Scientist: The target is the bacterial glycine cleavage system H protein: MSDLKFSKDHEWVREEGDTVVVGVTDFAADQLGDVVYVDLPEVGDSVEAHTEMGEIESTKSVSDLFSPVTGEVIEINEDVVDEPEKVNEDPFGAAWLIKVKVESLPDDLMSKDEYDKLTQS

The starting binder is a 120-residue nanobody: QLQLVESGGGLVQAGGSLRLSCTASGRPAIMGWFRQGPGKEREFVARIRWSNGKTYYADSVKGRFTISRDNAKNTLYLQMNSLKSEDTAVYYCAARDKVRIGVGEENTSWGKGTRVTVSS

Predicted starting complex, target first:
Amino acid sequence: MSDLKFSKDHEWVREEGDTVVVGVTDFAADQLGDVVYVDLPEVGDSVEAHTEMGEIESTKSVSDLFSPVTGEVIEINEDVVDEPEKVNEDPFGAAWLIKVKVESLPDDLMSKDEYDKLTQS
Amino acid sequence: QLQLVESGGGLVQAGGSLRLSCTASGRPAIMGWFRQGPGKEREFVARIRWSNGKTYYADSVKGRFTISRDNAKNTLYLQMNSLKSEDTAVYYCAARDKVRIGVGEENTSWGKGTRVTVSS
């Protein structure tokens, strides 16, 4: 858990070899409010860093999900699609969104300390 | 805010078909249809993500209703086939703009509704 990296779009990234796990942060979940809809890419899709890959909708807003990495989607969390409220309940655990096979990470991902500074307001 | 104008409602026999239209004053992020039957709360019917055409349907209408869009005209359609008496409702067009996470906003725009009555 100490090696999570973060994007400006409020996604977290956890490296697992040549695969990364991606989700939204607890800050994002709090800002969204009650999440009612999650739309994810499909297994086999390509995603590009900083490019829209899906959508998240709450009672308050509709927002794009951006990919924090470039690669191929190898797994999606259908439990979150079926039960979107998991994003509010456990954003770093049960509500992971996608797994992406990557060659490298973008160099603009933030450490936890950097991300904490971004969200202190 | 987007202004939405629905059309296409009317009286139709059970088993029949009807097509609803909704024109938006500008480009939406997501558009969809809700309905409210007599004595019931408003319920979700279908929606479409404007950027890629991805669709989502309520279980009660899957296989019978088709949502589609015309990007150039900012117009949403709902093709309703195999209509049943329980589909009787006022149908509302709804649209949302996108916001970035961290910008809280209620931004759902609603049309005035178009009435669909399914007779047996």

Where does it sit?

Colleague: It lies against target strands carrying Glu55, Glu57, Val62 and Asp64, and reaches Asp9, His10 and the helical residues Ala28 and Leu32. All structures and binding outcomes here are computed predictions, not measurements. Numbering runs sequentially along each chain, with no antibody scheme.

Scientist: The first trial puts leucine in place of the binder's Arg49, which rests against target Glu55 and forms a salt bridge with it. What happens?

Colleague: The edit is predicted to be deleterious. The model cannot place the variant reliably, so its contacts are unknown. Leucine may lack a well-placed hydrogen-bond donor that this acidic surface favors.

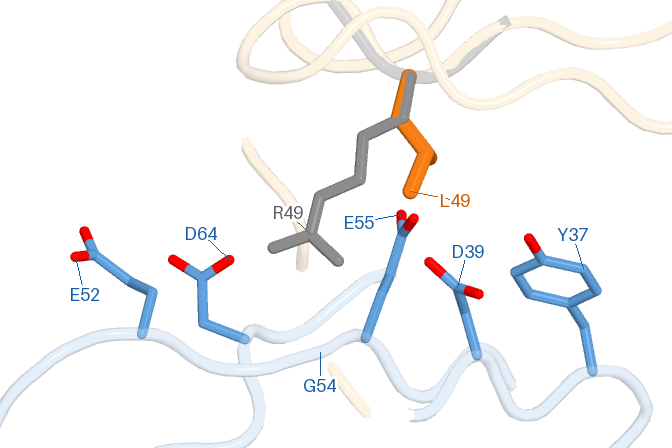
Leucine (orange) in place of Arg49 (gray), with the variant overlaid on the earlier pose and target residues including Tyr37 and Glu55 in blue. Each close-up shows one of several predicted models, with close polar atoms joined by dashes; some don't hold up in repeat predictions, and the text doesn't count them.

Scientist: Binder Arg47 pairs with target Glu57. What about glutamine in its place?

Colleague: That variant is less likely to bind, by the model, and no dependable pose emerges. Glutamine is shorter and uncharged, so it presumably cannot replace the salt bridge.

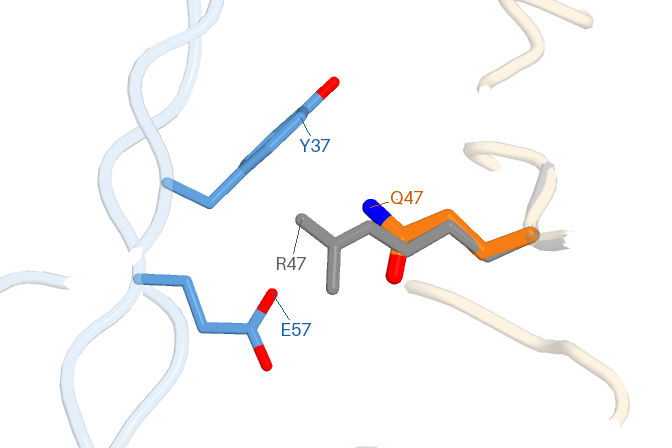
Glutamine in place of Arg47, overlaid on the earlier pose, with target Tyr37 and Glu57.

Scientist: And isoleucine in place of Arg100, the partner of target Asp9?

Colleague: This is predicted to be deleterious, and the binder's placement becomes uncertain. A branched hydrocarbon offers an aspartate no complementary charge, which may explain the loss.

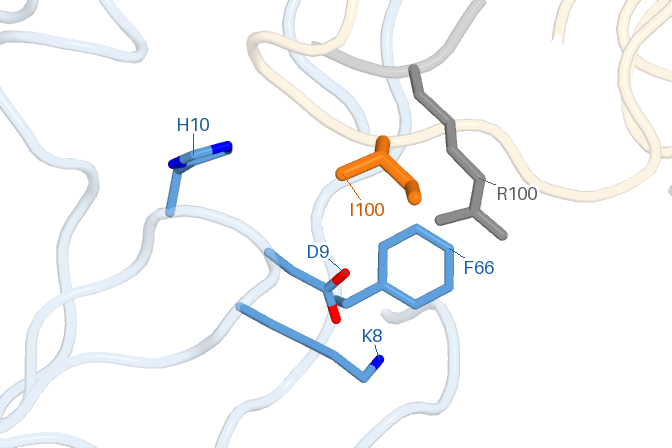
Isoleucine in place of Arg100, with target Asp9, His10 and Phe66.

Scientist: Next come valine in place of Tyr56 and tyrosine in place of Gly102. The old residues only graze target Tyr37 and Gln31, respectively.

Colleague: Together they make binding less likely, by the model, and leave no trustworthy pose. Replacing glycine with a large ring could crowd or stiffen the binder's loop, but either edit could be responsible.

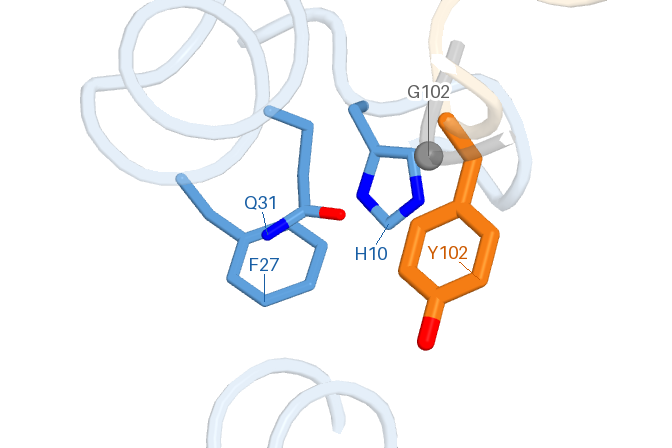
Tyrosine in place of Gly102, with target His10, Phe27 and Gln31.

Scientist: What does histidine do in place of Arg49, given that arginine's salt bridge to target Glu55?

Colleague: It is predicted to be neutral, so the start remains the best design so far. Histidine leans against target Glu57 and hydrogen-bonds to it. Since histidine is usually uncharged, a suitably positioned donor may be enough here.

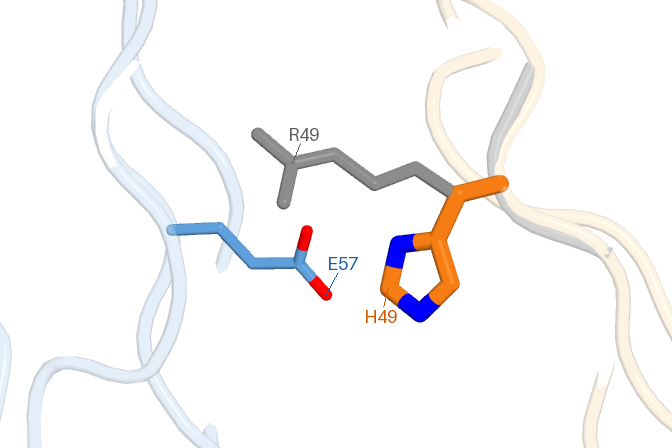
Histidine in place of Arg49 beside target Glu57, with the old binder overlaid on the new pose.

Scientist: And lysine in place of Arg49, that same partner of target Glu55?

Colleague: Binding is less likely, by the model, which finds no convincing arrangement. Positive charge alone seems insufficient. Arginine and histidine both have flat, nitrogen-bearing groups, so shape and hydrogen-bond geometry may matter more.

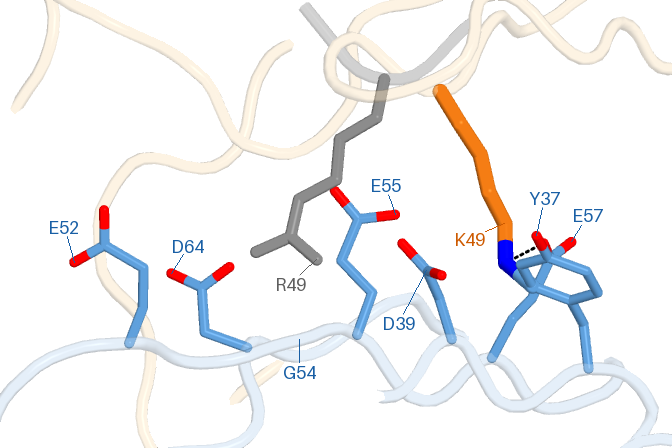
Lysine in place of Arg49, with target Tyr37, Glu55 and Glu57.

Scientist: Binder Ser51 makes no consistent contact with the target. What about arginine in its place?

Colleague: The edit is predicted to be beneficial and is carried forward. Arg51 forms a salt bridge with target Asp39, hydrogen-bonds to the backbone of Met53, and lies against Gly54 and Glu55. Its length probably brings charge and donors across a gap that serine cannot span.

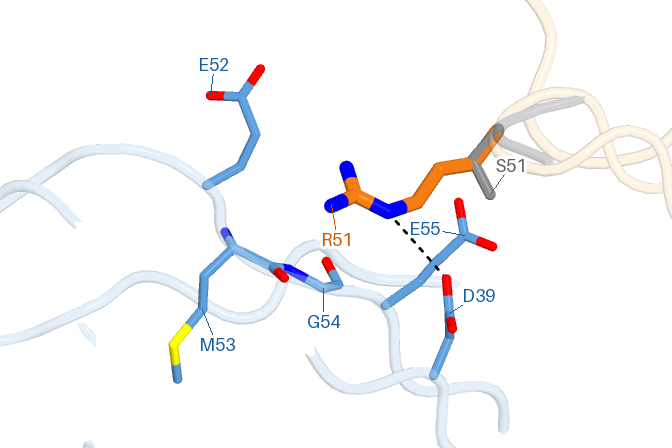
Arginine in place of Ser51, with target Asp39, Met53, Gly54 and Glu55 and the old binder overlaid on the new pose.

Scientist: That design then takes threonine in place of Tyr56 and serine in place of Glu106. The old residues just brush target Tyr37 and Lys60, respectively.

Colleague: The pair is predicted to be strongly beneficial, and both join Arg51 in the best design so far. Thr56 has no lasting contact. Ser106 makes a backbone-to-backbone hydrogen bond with target Lys60, sits against Ser61 and bonds to the backbone of Val62. Binder Asn52 gains a hydrogen bond to target Asp39, while binder Ile30 and Ile101 lose their packing against target Val62 and Ser63, respectively. A small serine may let the backbones approach, though neither edit is tested alone.

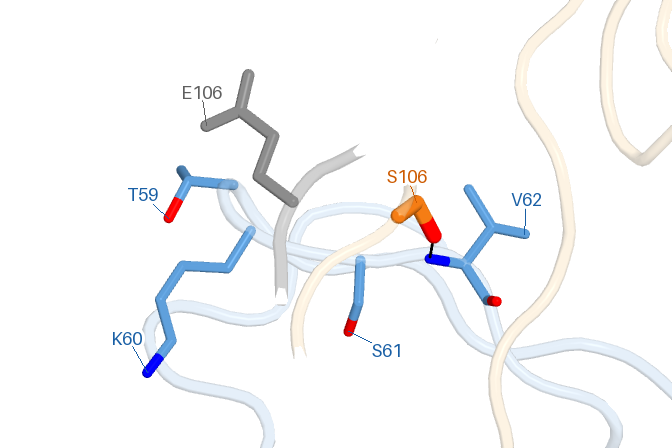
Serine in place of Glu106, with target Lys60, Ser61 and Val62.

Scientist: Now serine in place of Gly102, which skims target Gln31, along with threonine in place of Ser106, which holds target Lys60 through Val62?

Colleague: By the model, that variant is far less likely to bind. Thr106 keeps serine's contacts, and Ser102 lightly meets target His10, Phe27 and Gln31. Binder Arg96 loses its hydrogen bond to the backbone of target Thr59. Added bulk at either position may shift the loop, but the contacts hardly explain so large a drop.

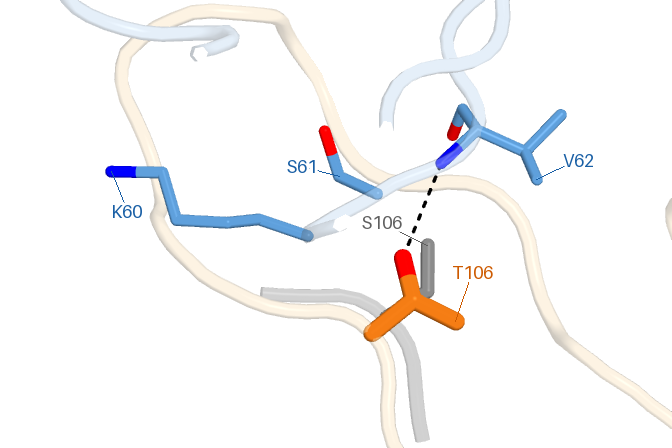
Threonine in place of Ser106, with target Lys60, Ser61 and Val62.

Scientist: Binder Asn52 hydrogen-bonds to target Tyr37 and Asp39. How does isoleucine fare in its place?

Colleague: It is predicted to be deleterious. Isoleucine scarcely reaches Asp39, and its side chain can form neither bond. That loss apparently outweighs new salt bridges from binder Arg27 to target Glu52 and Asp64.

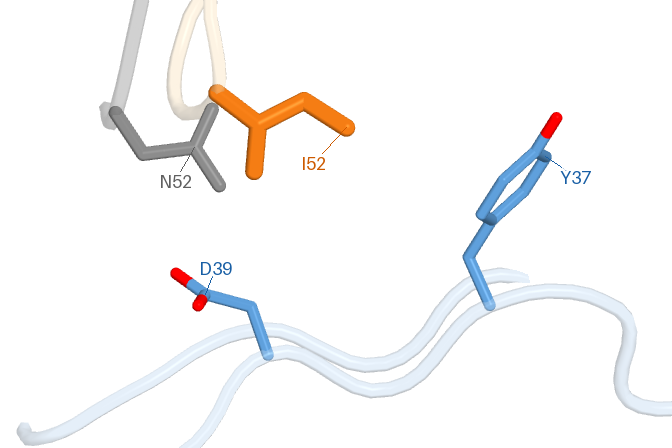
Isoleucine in place of Asn52, with target Tyr37 and Asp39.

Scientist: What about phenylalanine in place of Arg96? The arginine pairs with target Glu57 and hydrogen-bonds to the backbone at Thr59 and Lys60.

Colleague: The model makes this variant less likely to bind. The ring settles against target Ser61 and Val62, and binder Ile101 regains target Ser63, but binder Asn52 loses its bond to target Asp39. The added packing probably cannot repay the loss of arginine's polar network.

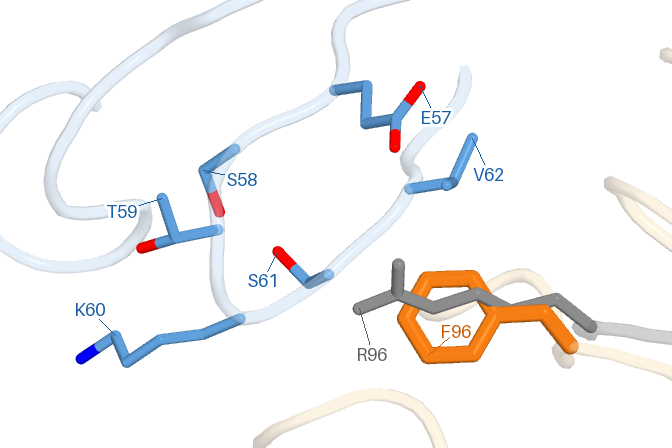
Phenylalanine in place of Arg96, with target Glu57 through Val62.

Scientist: Another trial has alanine in place of Lys98 and proline in place of Glu105. Lys98 forms salt bridges with target Glu55 and Asp64, and Glu105 rests on target Lys60.

Colleague: The combination is predicted to be deleterious. Ala98 only grazes target Val62 and Asp64, Pro105 does likewise at Lys60 and Ser61, and binder Arg96 lets go of target Thr59. The missing salt bridges are a plausible cause, though proline's rigidity may contribute.

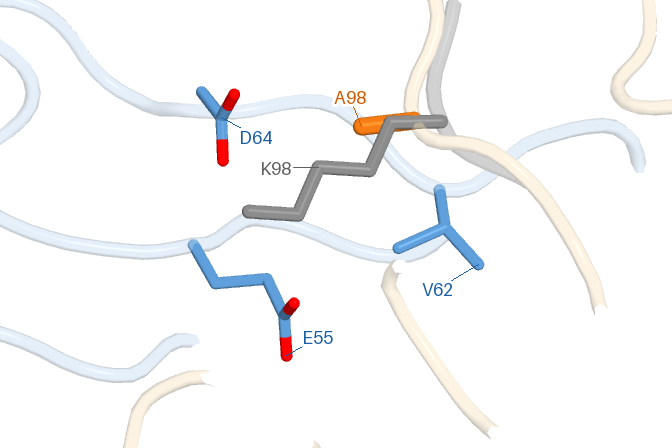
Alanine in place of Lys98, with target Glu55, Val62 and Asp64.

Scientist: Suppose histidine in place of Asn52 accompanies phenylalanine in place of Arg96. The asparagine bonds to target Tyr37 and Asp39, the arginine to Glu57, Thr59 and Lys60.

Colleague: That is predicted to be strongly deleterious. His52 bonds to target Asp39 but not Tyr37, and Phe96 lies against target Val62. Gains elsewhere, including a salt bridge from binder Arg27 to target Asp64, do not compensate. The drop exceeds that for phenylalanine alone, suggesting histidine adds a cost in this setting.

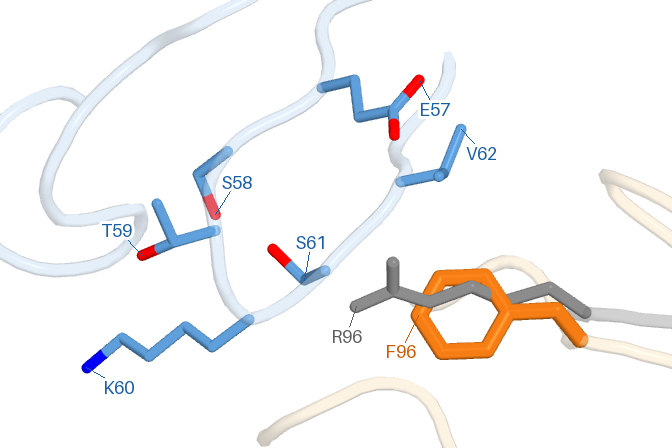
Phenylalanine in place of Arg96 in the paired variant, with target Glu57 through Val62.

Scientist: Binder Ala29 sits against target Val62. What follows from tyrosine in its place?

Colleague: Binding becomes much less likely, by the model. Tyrosine contacts both Val62 and Glu55 on the target, but binder Asn52 and Arg96 lose their bonds to target Asp39 and Thr59, respectively. The ring may nudge the surfaces out of alignment.

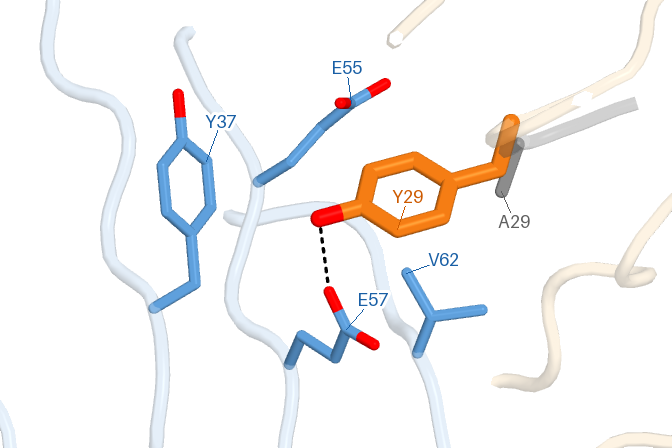
Tyrosine in place of Ala29, with target Glu55 and Val62.

Scientist: And glutamine in place of Ser106, which lies against target Ser61 and bonds to the backbone of Lys60 and Val62?

Colleague: The prediction is strongly deleterious. Glutamine keeps the Ser61 and Val62 contacts but loses the backbone pairing with Lys60, and binder Arg96 loses target Thr59. The longer side chain probably holds the backbones apart.

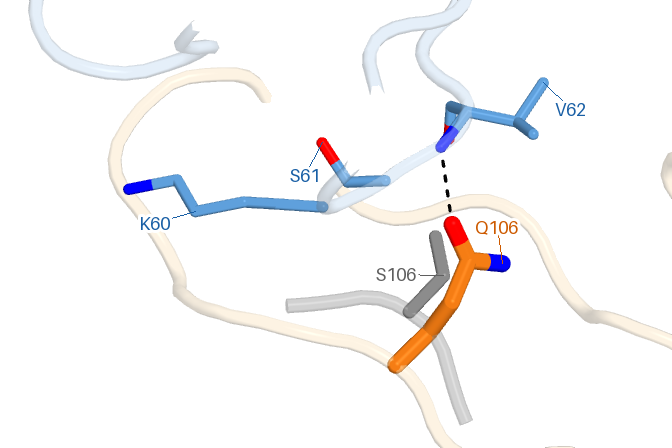
Glutamine in place of Ser106, with target Lys60, Ser61 and Val62.

Scientist: With those same contacts at stake, what about alanine in place of Ser106?

Colleague: It is predicted to be deleterious, though less so than glutamine. Alanine retains target Lys60 and Ser61 but loses the bond to Val62, which suggests that serine's hydroxyl matters as well as its size. Binder Ile30 and Ile101 recover some packing, while Arg96 again loses target Thr59.

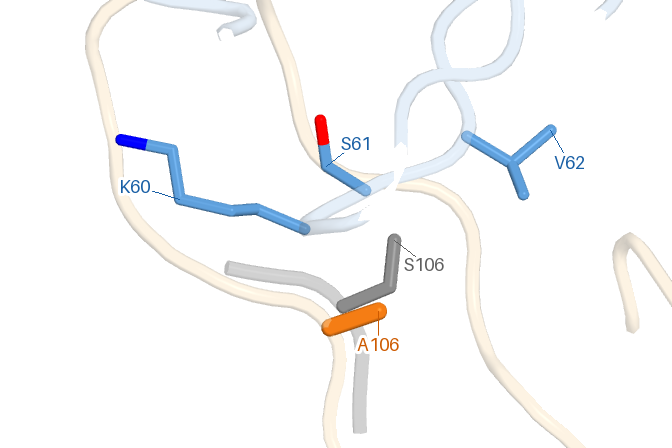
Alanine in place of Ser106, with target Lys60, Ser61 and Val62.

Scientist: Consider tryptophan in place of Arg96 with glutamine in place of Gly102. The arginine engages target Glu57, Thr59 and Lys60, while the glycine brushes Gln31.

Colleague: This variant is far less likely to bind, by the model. Trp96 finds no stable contact, although Gln102 hydrogen-bonds to target His10 and rests on Phe27, and binder Lys54 meets target Tyr37. Losing arginine's network probably hurts, but the two edits' effects cannot be separated.

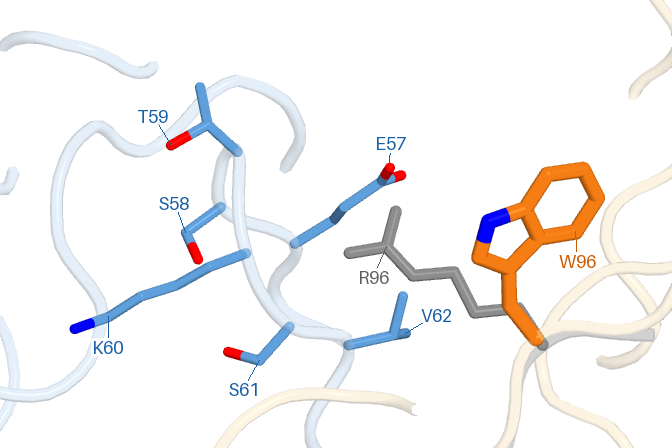
Tryptophan in place of Arg96, with target Glu57 through Val62.

Scientist: Binder Arg100 pairs with target Asp9 and leans on Phe66. What does lysine do in its place?

Colleague: It is predicted to be neutral, and arginine stays. Lysine loses both contacts and only skims target Ser63, so the contacts do not explain the result. Given isoleucine's poorer showing in the starting design, a flexible, positive side chain may be what counts.

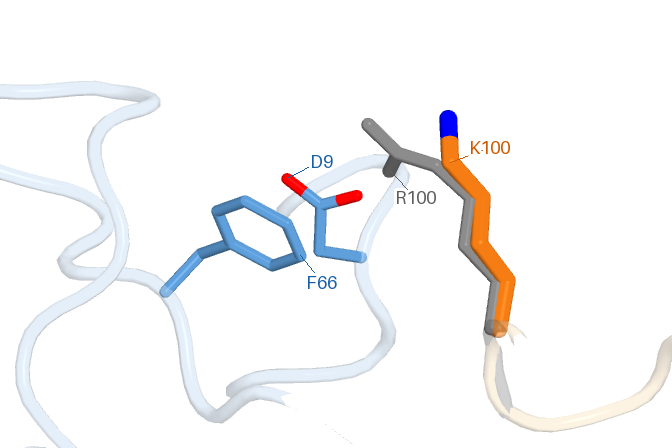
Lysine in place of Arg100, with target Asp9 and Phe66.

Scientist: Which design is best overall?

Colleague: The one with arginine in place of Ser51, threonine in place of Tyr56 and serine in place of Glu106. By the model it is far more likely to bind than the start, and its interface is predicted with moderate confidence.

Its sequence is: QLQLVESGGGLVQAGGSLRLSCTASGRPAIMGWFRQGPGKEREFVARIRWRNGKTTYADSVKGRFTISRDNAKNTLYLQMNSLKSEDTAVYYCAARDKVRIGVGESNTSWGKGTRVTVSS

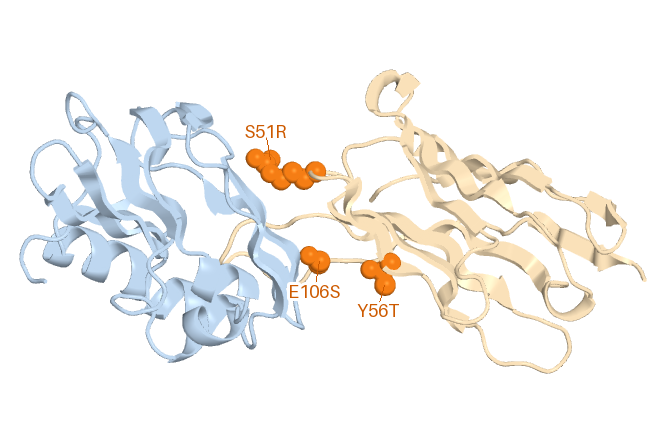
The final complex, with the target pale blue, the binder pale orange and side chains that differ from the start as orange spheres.

Scientist: So what does this target want from a binder?

Colleague: The predictions favor positive charges and hydrogen-bond donors facing its acidic strands: binder Arg51 and Asn52 at target Asp39, Arg96 at target Glu57 and the adjoining loop, and probably Lys98 at target Glu55 and Asp64. In the starting design, position 47 prefers arginine to glutamine, and 49 accepts arginine or histidine but not lysine. Position 100 takes arginine or lysine.

They also favor a close fit around target Lys60 through Val62, with a small residue at binder position 29 and serine at 106. Binder Val99 pairs with the target backbone and Ile101 nestles against target His10, Ala28 and Leu32, though neither is varied. Gly102 seems safest kept, but is only changed alongside other edits. What the predictions disfavor is bulk at 29 or 106, and hydrophobic replacements at 49, 52, 96 or 100, even where they add packing.